An antibody Fv against a YtzH-like protein

The surface this antibody covers on its target, a YtzH-like protein from Bacillales, is mostly helical, with hydrophobic side chains set among polar and charged ones. All structures and outcomes here are predicted by computation and have not been checked by experiment.

The target sequence is: MPLNEQHQLTILQDILKNHQVDCCGTVSECQQLERLIQSLIGNQQVDEQMKNTLMDVYNYSLNAQNSKNMDDHINQHQDRLSMWIDDLNNYNMT

The starting Fv is: VH: EVQLEESGPELVKPGASVKISCKASGYTFKDYDINWLRQKPGQGLEWIGWVSTRYSLNNEKFKDKATLTADTSSSIVYMHLSSLTSDDNAVYFCTRENELAPFAYWGEGTLLTVSS VL: DILMTQTPLSLPVSLGDQASISCRSSQSLVSYFGINRLEWYLQKPGQSPTLLIYKASNRDSGVPDRFSGSGSGTDFTLKISRVEAEDLGVYYCFQDLQDPLTFGAGTKLEVK

Computed backbone of the complex, before any changes:
Amino acid sequence: MPLNEQHQLTILQDILKNHQVDCCGTVSECQQLERLIQSLIGNQQVDEQMKNTLMDVYNYSLNAQNSKNMDDHINQHQDRLSMWIDDLNNYNMT
Amino acid sequence: EVQLEESGPELVKPGASVKISCKASGYTFKDYDINWLRQKPGQGLEWIGWVSTRYSLNNEKFKDKATLTADTSSSIVYMHLSSLTSDDNAVYFCTRENELAPFAYWGEGTLLTVSS
Amino acid sequence: DILMTQTPLSLPVSLGDQASISCRSSQSLVSYFGINRLEWYLQKPGQSPTLLIYKASNRDSGVPDRFSGSGSGTDFTLKISRVEAEDLGVYYCFQDLQDPLTFGAGTKLEVK
Repeated sequence: MPLNEQHQLTILQDILKNHQVDCCGTVSECQQLERLIQSLIGNQQVDEQMKNTLMDVYNYSLNAQNSKNMDDHINQHQDRLSMWIDDLNNYNMT
Repeated sequence: EVQLEESGPELVKPGASVKISCKASGYTFKDYDINWLRQKPGQGLEWIGWVSTRYSLNNEKFKDKATLTADTSSSIVYMHLSSLTSDDNAVYFCTRENELAPFAYWGEGTLLTVSS
Repeated sequence: DILMTQTPLSLPVSLGDQASISCRSSQSLVSYFGINRLEWYLQKPGQSPTLLIYKASNRDSGVPDRFSGSGSGTDFTLKISRVEAEDLGVYYCFQDLQDPLTFGAGTKLEVK
């Protein structure tokens, strides 16, 4: 993976980990998740499983920023956040 | 009520570095990113990158030119520009996003002049 | 990178005329959820840019209804139904779909 895309993926993972650990987030973090995912899909060839994970995170970020209580939304997705973080850690670039 | 106060004009020598600041007020600083843009004389706009209290991402074009940082305690965002040449002559804007668009609030711009 | 091409680069008009500015992207600006990630900005002489239109067709608060945005995918248009002196300046289209974020080169709206 090129260095810029590695940095984008690192930021994506760090935002998700911070949502999981802190149980809070910001509108800007959700908007950055969306842009990072769009950039990764648009500039990289990803397998279908990784694409599905990225699309699930994309939907999560959109719903989080539109929710009345973002912290409740994040808390409700703790199991999903764990799964997504594990999937992203196992991502293998070819 | 949202205000972005940029530092004043800079006149510098080639090869020097400069640090431009953007003081944010009127909102909860950690909740929104600040973007930096540049506009060379008589030319259009270029996106340099964004910075938050925890993250930053540069346009790859500016990866070795600009370093974006934030000081949460003072609510100030900084852009450090290195190895200045006349190609860096521009007005530099800081902007804040809202929920709808990335450049909803704008600073007045900082004029940078690199004299040869 | 997504290339944004604006035409024309200069648009001389008489006050009261209709103006039309085109923006074409090198790839679709439609997000996964079907939203066109395209904005229009106006920079009046000696001022910072200001937001006019977001998500291709939505006017920002305080923008007069003589401004309208349309288009989808790769082809977008900004129309001004009756140009006023305060509308003069440079118009930029902009995509916020993916990094790096990119602008069109601008269209200067000026009096004939």

Numbering runs sequentially along each chain. Antibody residues carry VH or VL, and all others belong to the target. At the start, VH lies across Ile11, Ile15, Asn18 and Gln32, VL reaches Gln38, Met55 and Tyr58, and Arg35 sits between them. Each mutant is built on and compared with the incumbent, the best design so far.

The first mutant has leucine in place of both VL Tyr32 and VL Phe33, and histidine in place of VL Gln98. The old residues touch Met55, Tyr58 with Asn59, and Ser39, respectively. The prediction is a tie, so the starting design stays. The leucines cover Gln38, Met55, Tyr58 and Leu62, while VL His98 finds no lasting partner, so the changes may cancel.

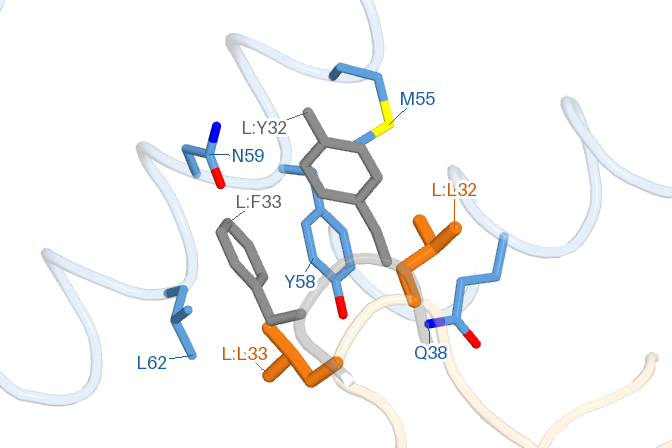
Leucines at VL 32 and 33 near Gln38, Met55, Tyr58 and Leu62, with old side chains gray, new ones orange and target residues blue. These views use one predicted model apiece and draw its polar contacts as dashes; the text goes by what most predictions agree on, which may be fewer bonds.

Next comes isoleucine alone in place of VL Tyr32, the CDR-L1 residue resting on Met55. Predicted binding is essentially unchanged, and the edit is dropped. VL Ile32 keeps Met55 and adds packing and a backbone hydrogen bond with Gln38, which shows that extra contacts need not improve a design.

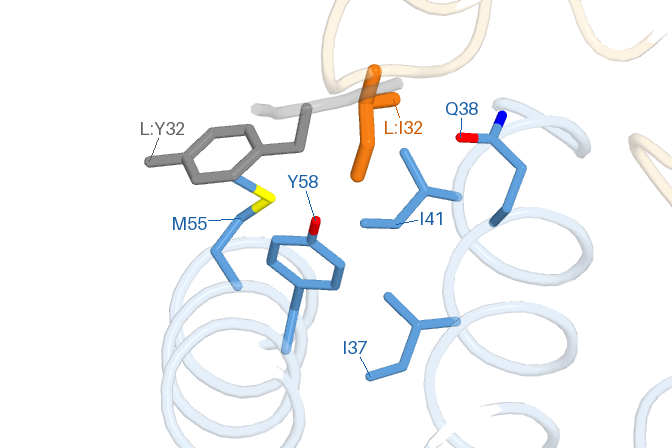
Isoleucine at VL 32 near Gln38, Ile41, Met55 and Tyr58.

Phenylalanine in place of the same VL Tyr32 keeps the ring beside Met55 and removes its hydroxyl. This is a predicted gain and becomes the incumbent. The ring now lies against Gln38, Ile41, Met55 and Tyr58, a largely nonpolar patch that plausibly suits it. However, the salt bridge to Arg35 also passes from VH Glu97 to VL Asp99, so the benefit may not be purely local.

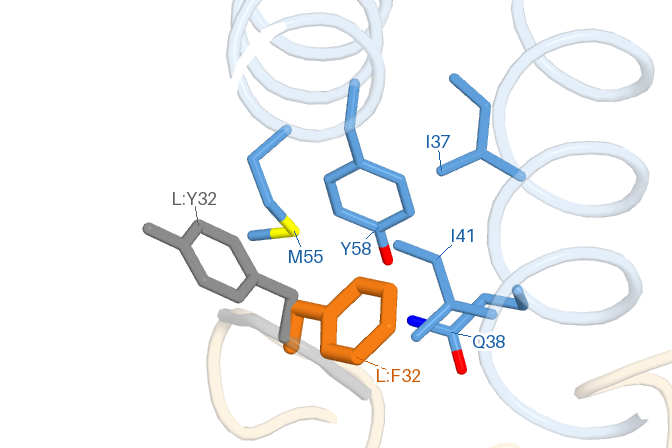
Phenylalanine at VL 32 near Gln38, Ile41, Met55 and Tyr58.

The following mutant has tyrosine in place of VH Asp31, serine in place of VH Tyr55 and serine in place of VL Leu97. VH Asp31 touches Thr26 and Ser28, and VL Leu97 touches Gln38. VH Tyr55 covers Ile11, Asp14, Ile15 and Glu29 and hydrogen-bonds to Asn18. A large predicted loss rules the set out. Both serines hardly reach the target, and the antibody shifts, with VH Tyr31 meeting Cys24 and Asp71. Lost packing is a likely cause.

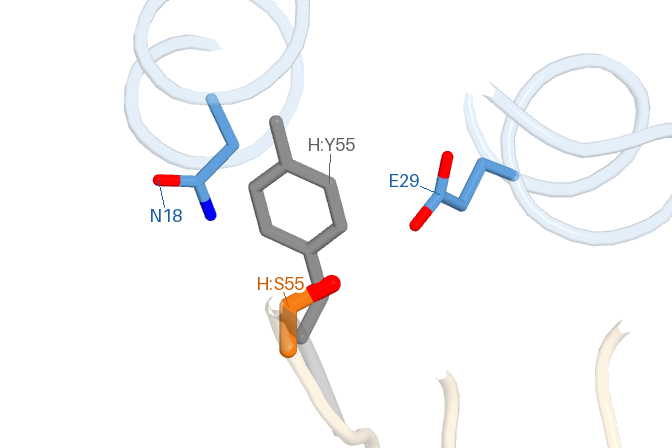
Serine at VH 55 near Asn18 and Glu29, with the old binder superimposed on the new pose.

Another mutant has glutamate in place of VH Asp31, glycine in place of VH Tyr55 and leucine in place of VL Phe32, altering the contacts at Ser28, Ile15 and Met55. It is a predicted loss and is discarded. VL Leu32 still packs around Ile41, but VH Gly55 holds nothing and the pose moves again. Both shifts accompany a tiny residue at VH 55, suggesting that bulk there helps seat the antibody.

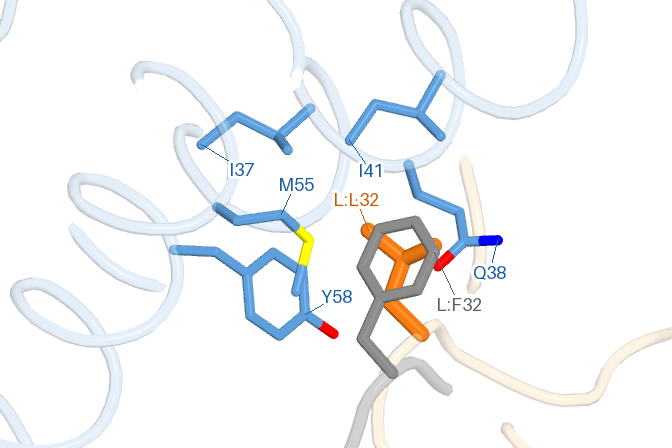
Leucine at VL 32 near Ile37, Gln38, Ile41 and Tyr58.

Histidine now goes in place of VH Leu57, valine in place of VL Ser31 and threonine in place of VL Gln98. VH Leu57 rests on His7 and Ile11, VL Ser31 grazes Gln38 and Tyr58, and VL Gln98 touches Gln38 and Ser39 and hydrogen-bonds to Asn43. The predicted loss is large, and the incumbent stands. The mutant cannot be placed reliably on the target, so no contacts are available to explain it.

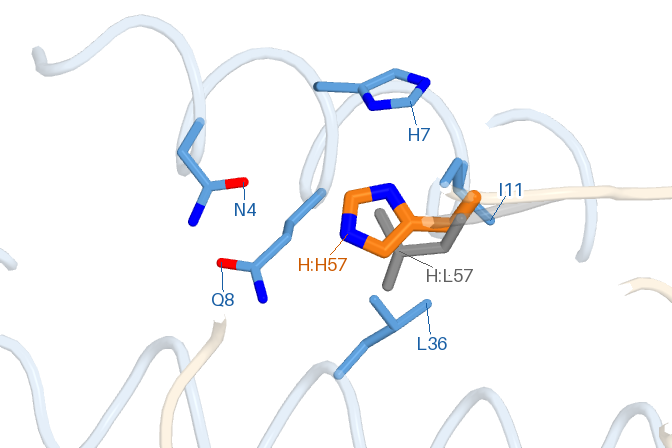
Histidine at VH 57 near His7, Gln8 and Ile11.

The next edits are arginine in place of VH Tyr32, phenylalanine in place of VH Asn98 and threonine in place of VL Asp99. The VH residues only brush Ser28 and Gln31, whereas VL Asp99 pairs with Arg35 and makes backbone hydrogen bonds to Ser39 and Asn43. With a predicted loss, none is kept. The new VH residues contribute little, and VL Thr99 bonds to Gln8 and Ser39 but leaves Arg35. That lost contact goes unreplaced while VL Arg37 comes close to Arg35, so repulsion may contribute.

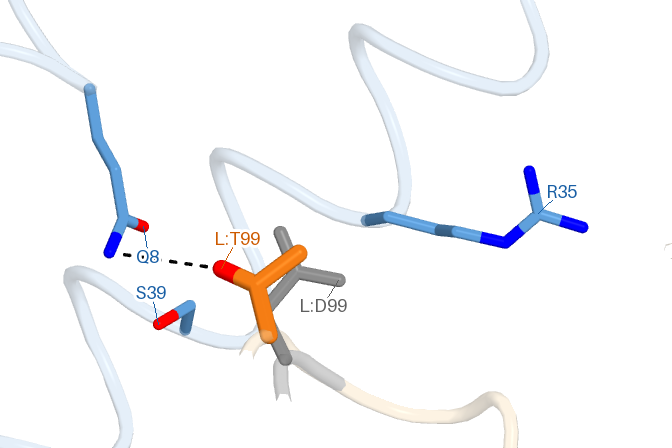
Threonine at VL 99 near Gln8, Arg35 and Ser39.

Then come isoleucine in place of VH Tyr55, tyrosine in place of VL Phe33 and tyrosine in place of VL Asp99. The old residues contact the Ile15 patch, the stretch from Tyr58 to Leu62, and Arg35, respectively. Together they give a predicted gain, and all are carried forward. VL Tyr99 packs against Arg35 and Leu36, hydrogen-bonds to Gln32 and retains the backbone bonds, while VH Glu97 regains its salt bridge. VH Ile55 and VL Tyr33 touch less than their predecessors, making VL Tyr99 the likeliest contributor, although it is not tested alone.

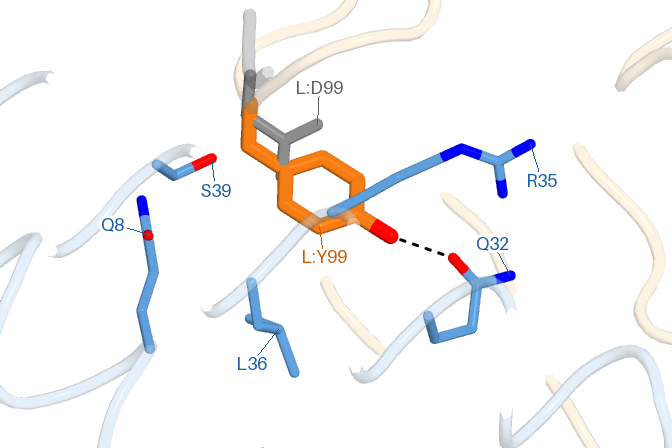
Tyrosine at VL 99 near Gln32, Arg35, Leu36 and Ser39.

The next mutant has tyrosine in place of VL Phe32, phenylalanine in place of VL Ile35 and leucine in place of VL Tyr99. VL Phe32 occupies the Met55 patch, VL Ile35 has no stable contact, and VL Tyr99 lies on Arg35 and Leu36. The result is a predicted loss, leaving the incumbent in place. Contacts at VL 32 and 35 are unchanged, but VL Leu99 loses the bonds to Gln32 and Asn43. Leucine may fill this site less well than a flat ring.

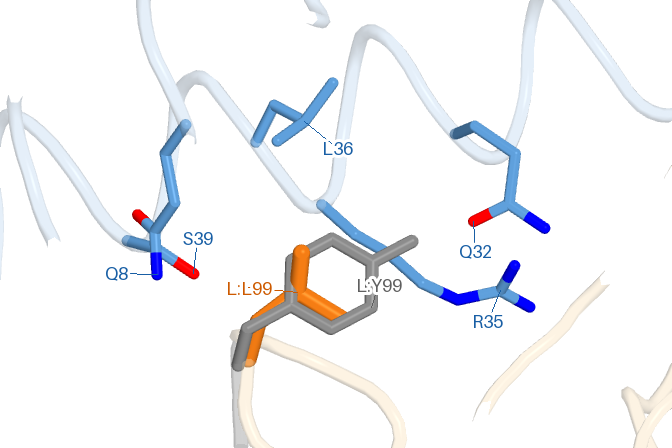
Leucine at VL 99 near Gln32, Arg35, Leu36 and Ser39.

Tyrosine in place of both VH Leu57 and VL Ser31 is combined with isoleucine in place of VL Phe32. The first two now only skim the regions around Ile11 and Tyr58, while VL Phe32 is well packed. This mutant is set aside as a predicted loss. VH Tyr57 engages His7, Gln8 and Ile11, and VL Tyr31 meets Tyr58, but VL Ile32 retains only Tyr58. The additions apparently fail to make up for uncovering Ile41 and Met55.

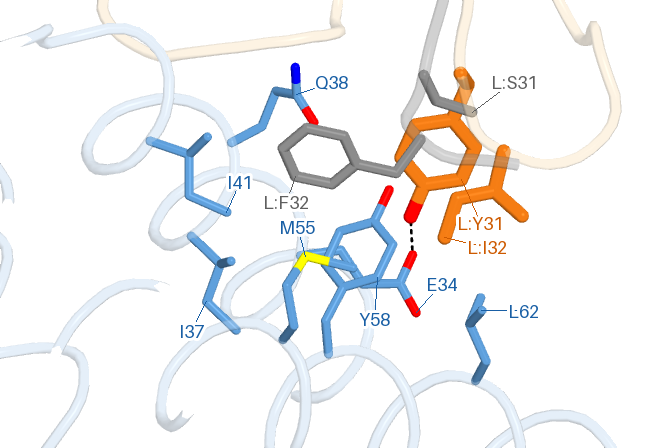
Isoleucine at VL 32 and tyrosine at VL 31 near Gln38, Ile41, Met55 and Tyr58.

Next, tyrosine goes in place of VH Arg54, which forms salt bridges with Asp22 and Glu29. Arginine goes in place of both VL Asp96, a salt-bridge partner of Arg35, and VL Tyr99, which packs against it. A large predicted loss follows, with no trustworthy pose, and nothing is kept. Removing charge pairs while crowding positive charge around Arg35 is a reasonable explanation.

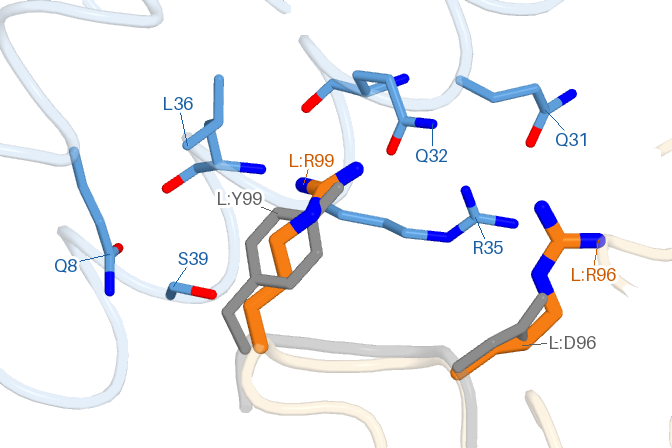
Arginines at VL 96 and 99 near Gln32, Arg35 and Leu36, with the mutant superimposed on the earlier design's pose.

Tryptophan in place of VL Ser31 enlarges a residue that just reaches Gln38 and Tyr58. This single edit brings a predicted loss and is rejected. VL Trp31 hydrogen-bonds to both and also packs on Ile41, yet VH contacts with Val27, Ser28 and Gln32 disappear. The bulky ring may fit locally at the expense of the other chain.

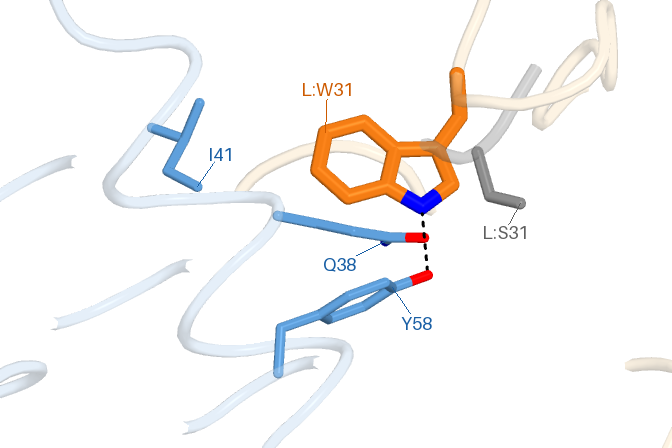
Tryptophan at VL 31 near Gln38, Ile41 and Tyr58.

The following mutant has glutamine in place of VH Lys30, asparagine in place of VL Asp96 and aspartate in place of VL Leu101. VH Lys30 grazes Thr26, VL Asp96 grips Arg35, and VL Leu101 brushes it. The incumbent stays, as this too is a predicted loss. VL Asp101 forms a salt bridge with Arg35, but VL Asn96 nearly lets go and VH Glu97 loses its bridge. The position of the negative charge seems to matter.

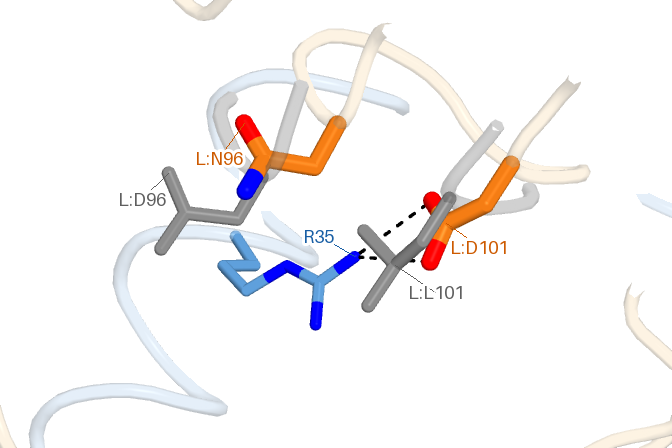
Asparagine at VL 96 and aspartate at VL 101 near Arg35.

Aspartate in place of VH Glu97, valine in place of VL Leu97 and phenylalanine in place of VL Tyr99 alter residues touching Ser28 and Arg35, Gln38, and Gln32 through Asn43, respectively. The mutant is predicted to be level with the incumbent and is not adopted. The salt bridge and Gln38 packing survive, and VL Phe99 still covers Arg35 and Leu36. Its ring probably matters more than tyrosine's bond to Gln32.

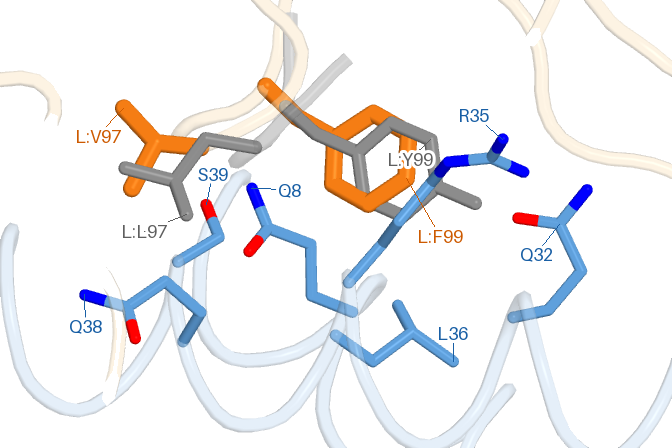
Phenylalanine at VL 99 and valine at VL 97 near Arg35, Leu36, Gln38 and Ser39.

Valine then goes in place of VH Glu99, tyrosine in place of VL Asp96 and histidine in place of VL Leu97, whose partners are Val27, Arg35 and Gln38, respectively. A predicted loss leaves the incumbent unchanged. VL His97 keeps Gln38, but VH Val99 and VL Tyr96 make only glancing contact. Losing the VL Asp96 salt bridge is again a likely cost.

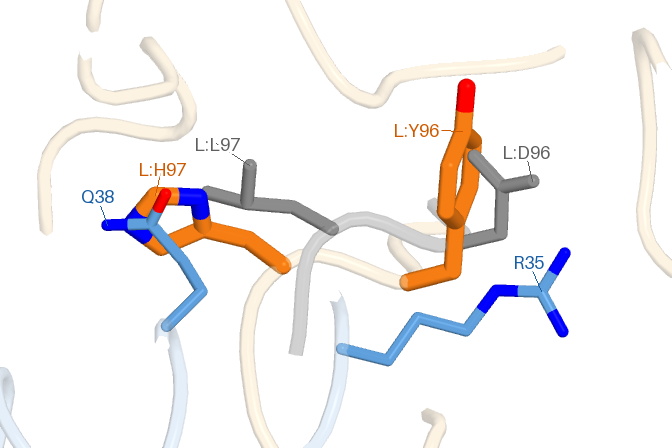
Histidine at VL 97 and tyrosine at VL 96 near Arg35 and Gln38.

The next mutant has alanine in place of VH Asp33, tyrosine in place of VH Ile55 and serine in place of VL Tyr33. VH Asp33 bonds to Ser28 and Gln32, VH Ile55 touches Asp14 and Ile15, and VL Tyr33 touches Leu62. A predicted gain makes this the incumbent. The restored VH Tyr55 recovers Ile11, Glu29 and Asn18, and nearby VH Ser56 and VH Leu57 engage His7, Gln8 and Ile11. VH Ala33 touches little, and VL Ser33 keeps Leu62. Fuller CDR-H2 packing may explain the result, though the edits cannot be separated.

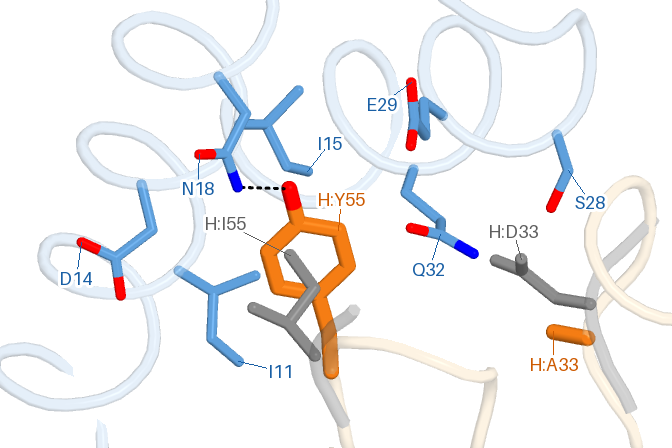
Tyrosine at VH 55 and alanine at VH 33 near Ile11, Ile15, Asn18, Ser28 and Gln32.

Now tryptophan goes in place of VH Leu57, isoleucine in place of VH Glu97 and glycine in place of VL Ser33. The old residues contact Gln8 and Ile11, Ser28 and Arg35, and Leu62, respectively. The set is dropped after a large predicted loss. VH Trp57 extends to Asn4 and His7, and VL Gly33 trades Leu62 for a backbone bond to Tyr58. VH Ile97 can supply neither the hydrogen bond nor the salt bridge, which may be the main cost.

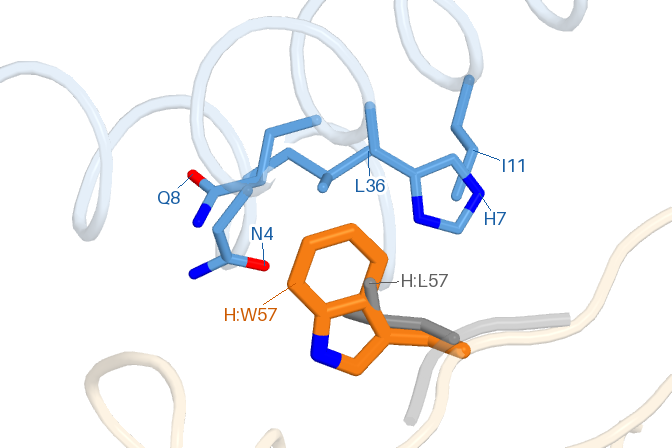
Tryptophan at VH 57 near Asn4, His7, Gln8 and Ile11.

Tyrosine in place of VL Phe32 returns the hydroxyl to a ring touching Ile37, Gln38, Ile41, Met55 and Tyr58. The prediction shows no real change, and phenylalanine stays. VL Tyr32 keeps all but Ile37, so phenylalanine's earlier advantage appears to depend on the rest of the interface.

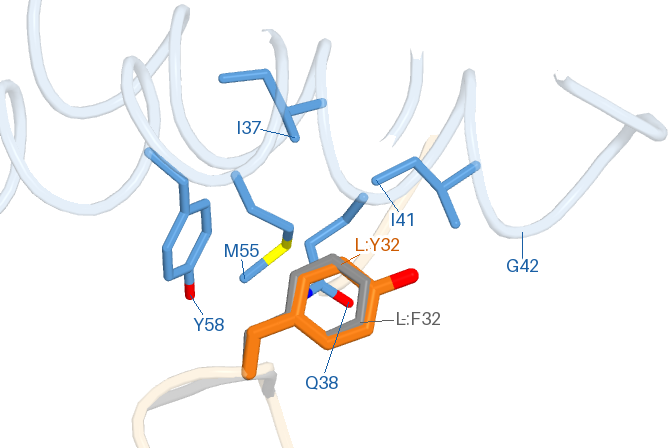
Tyrosine at VL 32 near Ile37, Gln38, Ile41, Met55 and Tyr58.

The best design overall carries VH Ala33, VL Phe32, VL Ser33 and VL Tyr99. It is a large predicted gain over the start, with a confidently modelled interface.

Its sequence is: VH: EVQLEESGPELVKPGASVKISCKASGYTFKDYAINWLRQKPGQGLEWIGWVSTRYSLNNEKFKDKATLTADTSSSIVYMHLSSLTSDDNAVYFCTRENELAPFAYWGEGTLLTVSS VL: DILMTQTPLSLPVSLGDQASISCRSSQSLVSFSGINRLEWYLQKPGQSPTLLIYKASNRDSGVPDRFSGSGSGTDFTLKISRVEAEDLGVYYCFQDLQYPLTFGAGTKLEVK

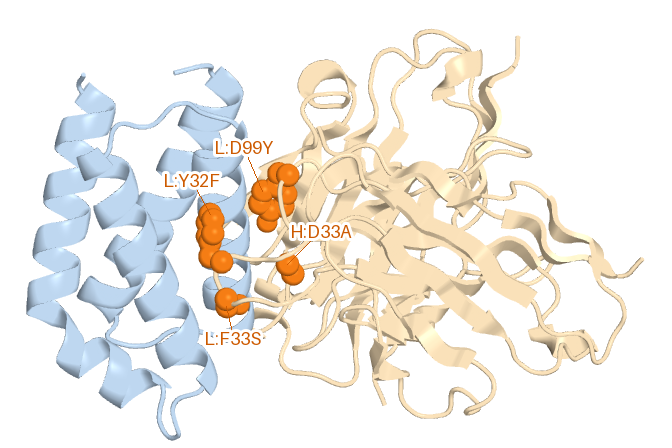
The final complex, with the target pale blue, the binder pale orange and side chains that differ from the start as orange spheres.

The predictions favor acidic side chains at VL 96 and VH 97 to pair with Arg35, and an aromatic ring at VL 99 across Arg35 and Leu36. On one flank, they favor phenylalanine or tyrosine at VL 32 against Ile41, Met55 and Tyr58. On the other, they favor a substantial side chain at VH 55, probably tyrosine, over Ile11 and Ile15, with VH Arg54 facing Asp22 and VH Leu57 on Ile11. Small residues suffice at VH 33 and VL 33.

Most of these preferences are inferred from combined edits. With that caution, the predictions argue against removing the acids around Arg35 or adding positive charge there, against serine or glycine at VH 55, and against bulky residues at VL 31 or VH 57, even where they add contacts.